The starting design is a helical minibinder of 94 residues, modelled against CheW, a chemotaxis protein from Bacillota.

Target: MQVVVFSLGQSTYAVEALAVQEIIRRPEYTTLPEAPRHILGLMDFRGLSIPLIHLGHMLSVSAAEEGLRAIVVGSDGFVTAFMVDDVDDVLNLPPESIEPVPSIVSSPFSVPKAVARIKGRLIIVIDPIKLLIRGQELFKQTSRPLFFD

Starting design: DKSFEFWKNFNKAKKELKKKLKGKKVTEAQINMLALMLVFVFEELNPSAEERIKLINKVMIKKLVEFVKGKPSKKERKEIFEELKEEFKEILKQ

The two are predicted to dock like this:
């Protein structure tokens, strides 16, 4: 399984390379008024407005306030961008390196699907579909109060 | 998933808004605010796809442009949202 490897603080994550449509340096985006910390705003991607989400804040993990990269994740014509600290590598994960998520690896949105052990690294493998769904739900939920609160 | 449908409808509304806003000096942030307002009004009124195009074409866009350029407070955004919803109900009666 080929994956894009990225960092959030001291932790290493990965997402299937087939779900990554682009890796962007210094994405340009438009903020939303009164948005929470995990919603950076909207960016233009191939003629569409897509959410840009601070992934560390979304997952409640320690991460840089301004990451070096955004990863554009897409499936079935739906795309969302996630700011990460940096993109470290692209690896092929052998099936035997992949394990079930340990109980101590918890997430508010259950986006981890597996853990990989490779060359002394522990890599948290993220489900790209759950990441997309949760990211877009979170953006919708936080933008609605702009008009109703 | 309803979240994917929301973003599909947001981008459709934004595309139609950009057509009506051509030549008017509005920022991308202002267009985004108008598109969000429209999509949330559409979620409450649940118009057909054809009706959504009619509503965007008949709305008093100059009033909405003046409103977003005034950097409205959250309370003001709520007020114009309710006014827009009432305007759209009247258009749908025609």
């Amino acid at each position: 399984m080929q994956v894009v490897v990225f960092s959030l603080g001291q932790s290493t994550y990965a997402v299937e390379a087939l779900a990554v449509q682009e890796i962007i340096r210094r994405p340009e985006y438009t903020t939303l008024p009164e948005a929470p910390r995990h919603i950076l705003g909207l960016m233009d991607f191939r003629g569409l407005s897509i959410p840009l989400i601070h992934l560390g804040h979304m997952l409640s993990v320690s991460a840089a306030e301004e990451g070096l990269r955004a990863i554009v994740v897409g499936s079935d014509g739906f795309v969302t961008a996630f700011m990460v600290d940096d993109v470290d590598d692209v690896l092929n994960l052998p099936p035997e390196s992949i394990e079930p998520v340990p109980s101590i690896v918890s997430s508010p949105f259950s986006v981890p699907k597996a853990v990989a052990r490779i060359k002394g690294r522990l890599i948290i493998v993220i489900d790209p579909i759950k990441l997309l769904i949760r990211g877009q739900e979170l953006f919708k939920q936080t933008s609605r109060p702009l008009f109703f609160d | 998933d309803k979240s994917f449908e929301f973003w599909k409808n947001f981008n459709k509304a934004k595309k139609e808004l950009k057509k009506k806003l051509k030549g008017k000096k509005v920022t991308e942030a202002q267009i985004n605010m108008l598109a969000l307002m429209l999509v949330f009004v559409f979620e409450e009124l649940n118009p057909s796809a054809e009706e959504r195009i009619k509503l965007i074409n008949k709305v008093m866009i100059k009033k909405l442009v003046e409103f977003v350029k005034g950097k409205p407070s959250k309370k003001e955004r709520k007020e114009i949202f309710e006014e827009l919803k009432e305007e759209f109900k009247e258009i749908l009666k025609q």

The binder's helix 1 lies across target L42, S49, P51, F78 and Q136, while its helices 2 and 5 meet the target's C-terminal helix and tail, from K140 to D149. All structures and binding outcomes here come from computer prediction, not measurement. Substitutions are always in the binder, and each trial is compared with the parent sequence, the best design so far.

## Trial 1

Q: What does F4L/E66K do?

A: It outperforms the starting design in silico and becomes the parent sequence. In helix 1, the smaller L4 keeps target F78 and Q136 but gives up L132 and I133. Position 66 has no steady target contact with either charge. Elsewhere, binder K78 gains target F148 and D149. Neither substitution can be credited alone.

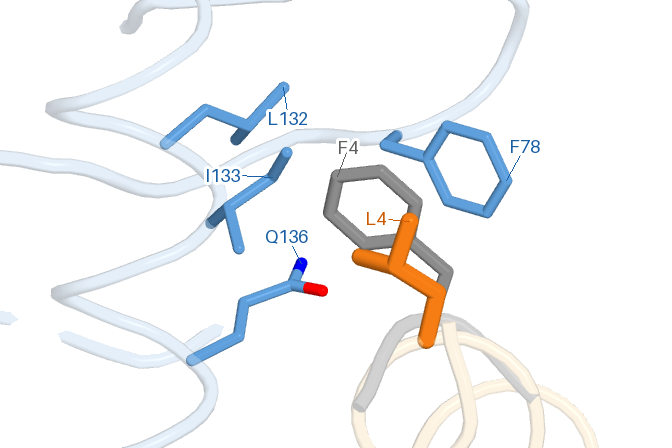
F4L beside target F78, L132, I133 and Q136, with the old side chain gray, the new one orange and target residues blue. These views use one predicted model apiece and draw its polar contacts as dashes; the text follows the consensus of the predictions, so the two can differ.

## Trial 2

Q: How does L36M/K74M fare?

A: The modelled interaction gets much weaker. In helix 2, M36 keeps target F147 and trades S143 for L32 and F139. M74 settles against target L146, which the lysine only grazed. However, binder L4 loses target Q136, and binder M33 loses target P33. Flexible methionine may fit position 36 less snugly than branched leucine.

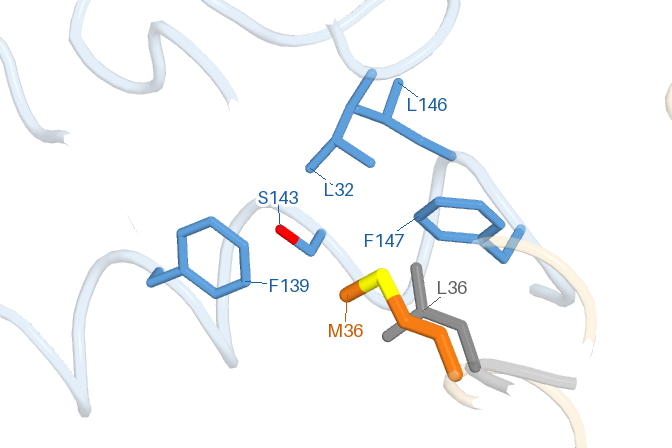
L36M among target L32, F139, S143, L146 and F147.

## Trial 3

Q: What follows from E28L/M37F/K78R?

A: The variant underperforms badly in silico, with no reliable placement on the target. In the parent sequence, E28 touches target T30, M37 rests on target F147, and K78 lies along target F147 and F148 while pairing with D149. Arginine preserves the charge, but it and phenylalanine add bulk that may crowd F147.

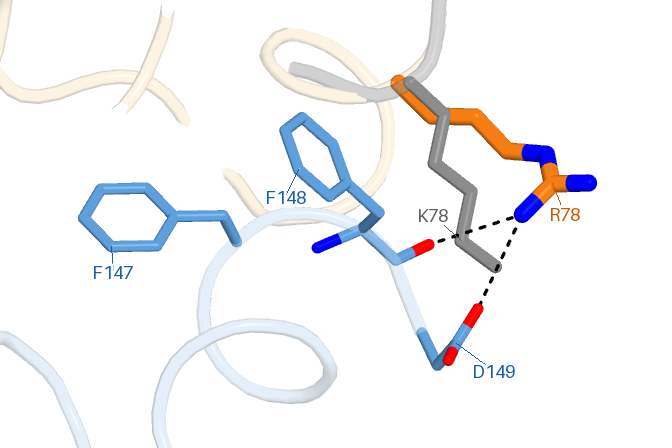
K78R near target F147, F148 and D149.

## Trial 4

Q: What is the effect of F6D/R77M?

A: Predicted binding falls sharply, and the binder's position becomes uncertain. Aspartate removes the ring that lay against target K140. In helix 5, R77 formed a salt bridge with target E34, hydrogen-bonded to the L146 backbone and leaned on L146 and F147. Methionine can supply neither polar interaction.

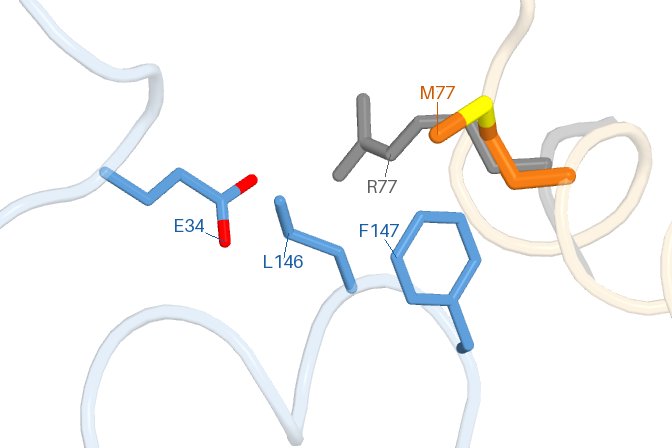
R77M beside target E34, L146 and F147.

## Trial 5

Q: How does N11S/A29L/N32I compare?

A: It falls far behind the parent sequence in silico. L29 reaches target P33, and I32 adds target T30 to its contact with L42. But S11 barely reaches target S49, whereas N11 hydrogen-bonded to that backbone and touched L48. The added hydrophobic contacts may not make up for the lost bond.

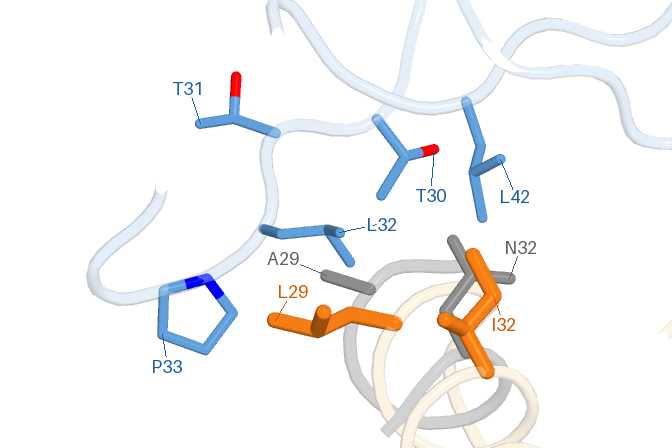
N32I and A29L near target T30, T31, L32, P33 and L42.

## Trial 6

Q: What happens with K14M/L36D?

A: The modelled interaction is far weaker, and no dependable complex emerges. Methionine cannot reproduce the hydrogen bond from K14 to target S49. Aspartate puts a charge where leucine sat against target S143 and F147, probably a costly place to bury one.

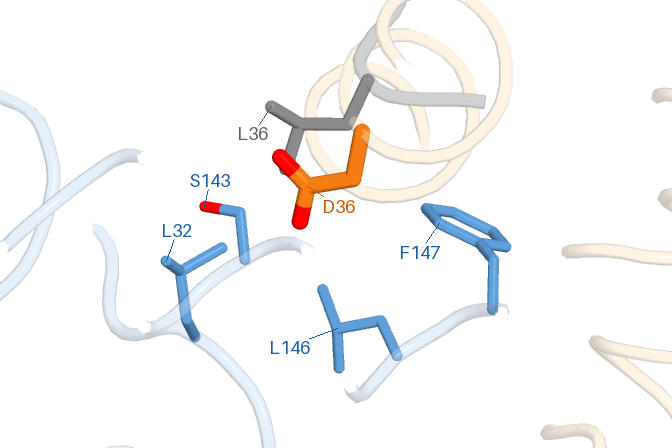
L36D, with the variant laid onto the earlier design's pose, near target L32, S143, L146 and F147.

## Trial 7

Q: Where does L4F/M33R lead?

A: It underperforms heavily in silico, leaving the binding mode unresolved. L4F restores the starting residue beside target F78 and Q136, which the first model accommodated. Suspicion therefore falls on R33, a charged replacement for a methionine lying on nonpolar target P33 and F147.

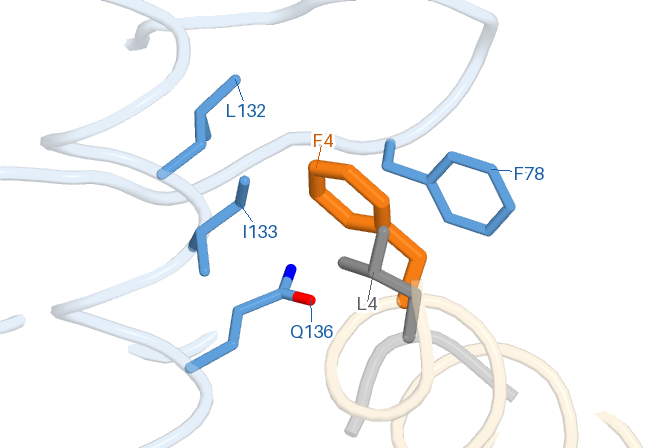
L4F beside target F78, L132, I133 and Q136.

## Trial 8

Q: What does M37N/R77Y change?

A: The modelled interaction weakens greatly, with no trustworthy arrangement of the two chains. Asparagine offers target F147 a shorter, more polar partner than methionine. Tyrosine can donate a hydrogen bond but lacks arginine's charge for target E34. Either loss could be responsible.

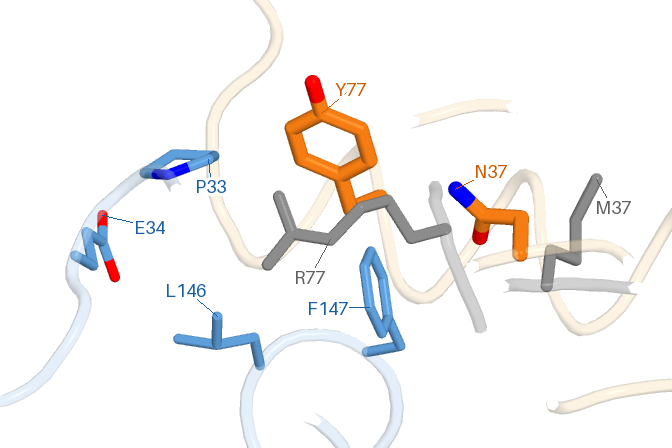
R77Y and M37N near target P33, E34, L146 and F147.

## Trial 9

Q: How does L4E/M33I/M60I perform?

A: It underperforms the parent sequence in silico. E4 retains target F78 but loses Q136, and I33 retains target P33 but loses F147. Loop position 60 has no steady contact before or after. Binder K78 also leaves target F148, so thinner packing on these two rings may explain the decline.

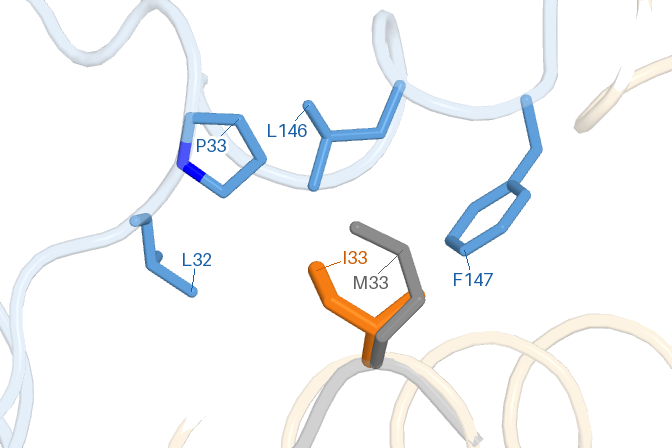
M33I near target L32, P33, L146 and F147.

## Trial 10

Q: What comes of L4E/N11F?

A: Predicted binding drops steeply, and the binder cannot be placed with confidence. Glutamate replaces the leucine touching target F78 and Q136. F11 brings a large ring to the strand at target L48 and S49 and cannot make asparagine's hydrogen bond, a loss shared with S11 in trial 5.

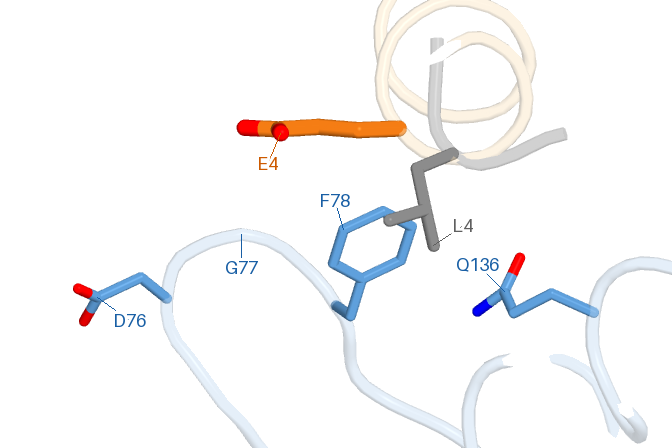
L4E near target D76, G77, F78 and Q136.

## Trial 11

Q: What is the result of R77Q/F81L?

A: The variant does far worse in silico and has no well-defined docking position. Glutamine is polar but too short and uncharged to mimic arginine between target E34 and L146. Leucine remains hydrophobic but removes the ring that met target F147 and F148. Both probably loosen helix 5's hold.

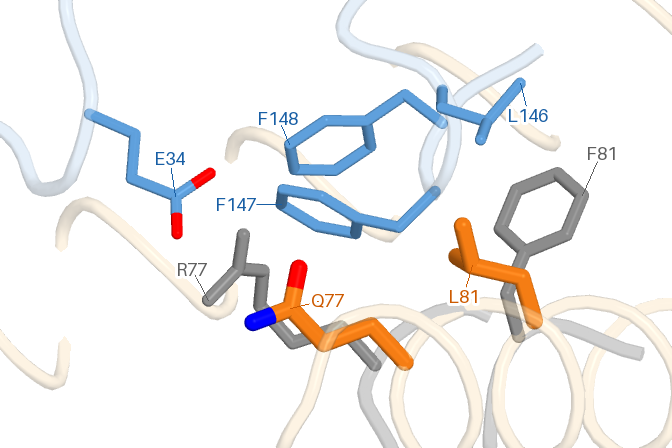
R77Q and F81L beside target E34, L146, F147 and F148.

## Trial 12

Q: What does L4E/F40Y do?

A: The modelled interaction gets stronger, making this the new parent sequence. In helix 2, Y40 keeps phenylalanine's contacts with target K140, S143, R144, F147 and F148, and adds a hydrogen bond to S143. E4 shifts to target G77, while binder W7 gains target F78 and a hydrogen bond to Q136. Since L4E also appeared in two weaker variants, tyrosine is the likelier contributor, though it is not tested alone.

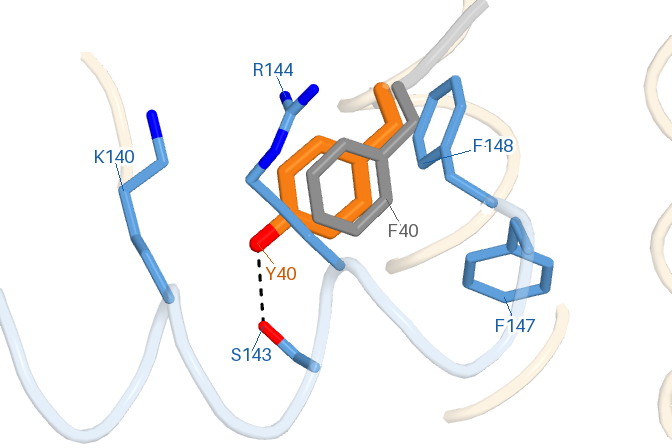
F40Y among target K140, S143, R144, F147 and F148.

## Trial 13

Q: How does N32Q/F81D fare?

A: It underperforms by a wide margin in silico, with no convincing fit to the target. Glutamine lengthens the side chain that touched target L42. D81 presents a charge to target F147 and F148 and, like L81, removes the aromatic ring that seems to suit them.

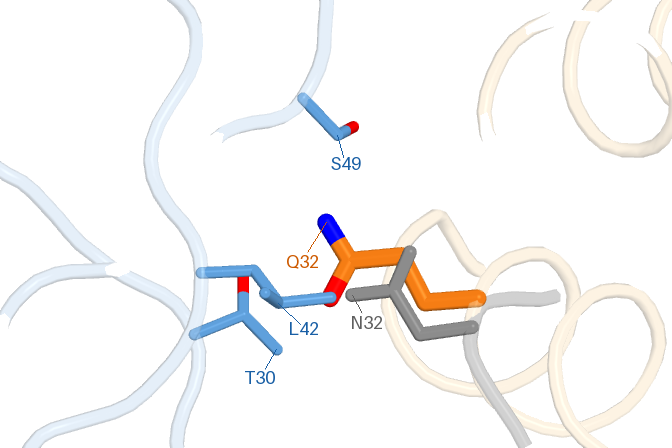
N32Q, with the variant laid onto the earlier design's pose, near target T30, L42 and S49.

## Trial 14

Q: What follows from W7F/R77K?

A: The modelled interaction becomes much weaker. F7 keeps target P51, Q136 and F139, but loses L42, F78 and tryptophan's hydrogen bond to Q136. K77, though still positive, only brushes target E34, L146 and F147. Arginine's reach and multiple hydrogen-bond donors appear to matter alongside its charge.

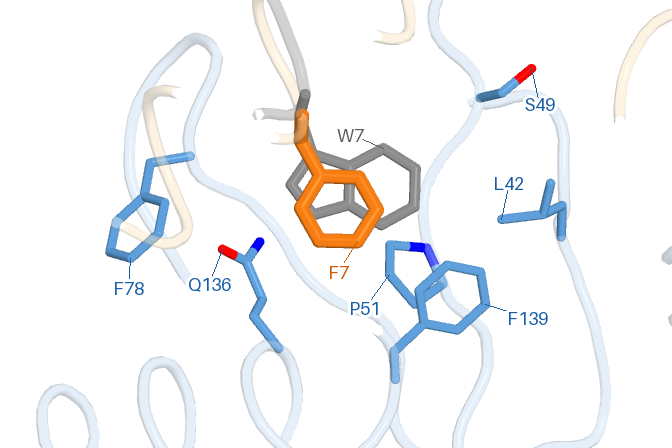
W7F among target L42, S49, P51, F78, Q136 and F139.

## Trial 15

Q: What is the effect of D1N/M33I/I80F?

A: It outperforms the parent sequence in silico and replaces it. N1 sheds a negative charge and grazes target F78, while position 80 still has no steady target contact. I33 loses target L146 but holds P33 and, unlike in trial 9, F147. These contacts do not clearly explain the gain.

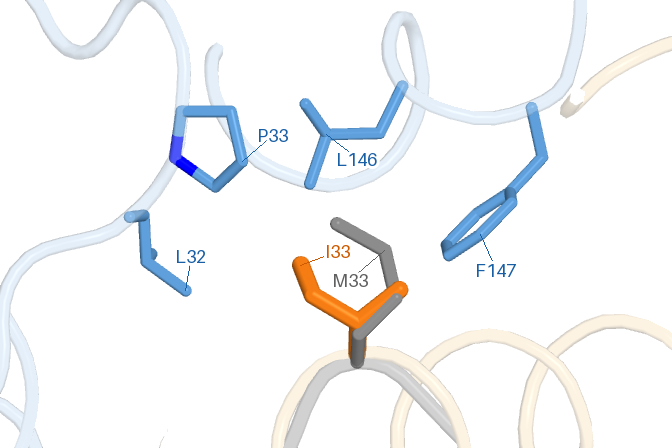
M33I beside target L32, P33, L146 and F147.

## What the target wants

The best design carries D1N/F4E/M33I/F40Y/E66K/I80F. It far outperforms the starting design in silico, with a confidently predicted interface.

Final design: NKSEEFWKNFNKAKKELKKKLKGKKVTEAQINILALMLVYVFEELNPSAEERIKLINKVMIKKLVKFVKGKPSKKERKEFFEELKEEFKEILKQ

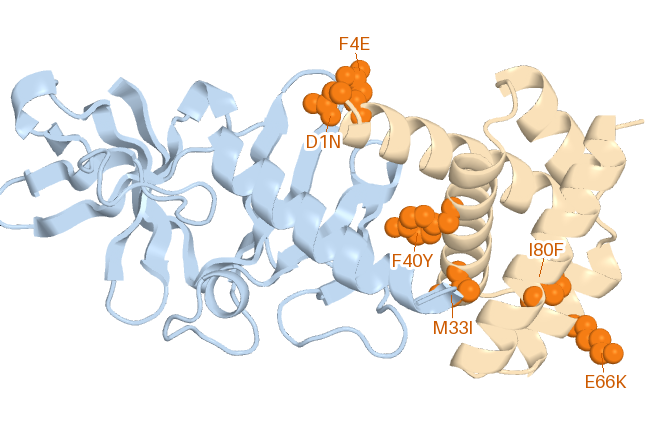
The whole final complex, with the target pale blue, the binder pale orange and side chains that differ from the start as orange spheres.

The predictions favor a hydrophobic cradle for target F147, built from the binder's isoleucine or methionine at 33, leucine at 36, methionine at 37 and phenylalanine at 81. Beside it, they favor tyrosine at 40 to bond with target S143, arginine at 77 to link target E34 and the L146 backbone, and lysine at 78 to pair with target D149.

On binder helix 1, they favor F6 against target F139 and K140, W7 across target L42, P51, Q136 and F139, and N11 and K14 as hydrogen-bond partners for target S49. Position 4 appears more tolerant.

Because substitutions always came in groups, each preference is an inference. The predictions argue against placing charge in the cradle, shrinking the rings at binder positions 7 and 81, giving up the bonds to target S49, or replacing binder R77, even with lysine.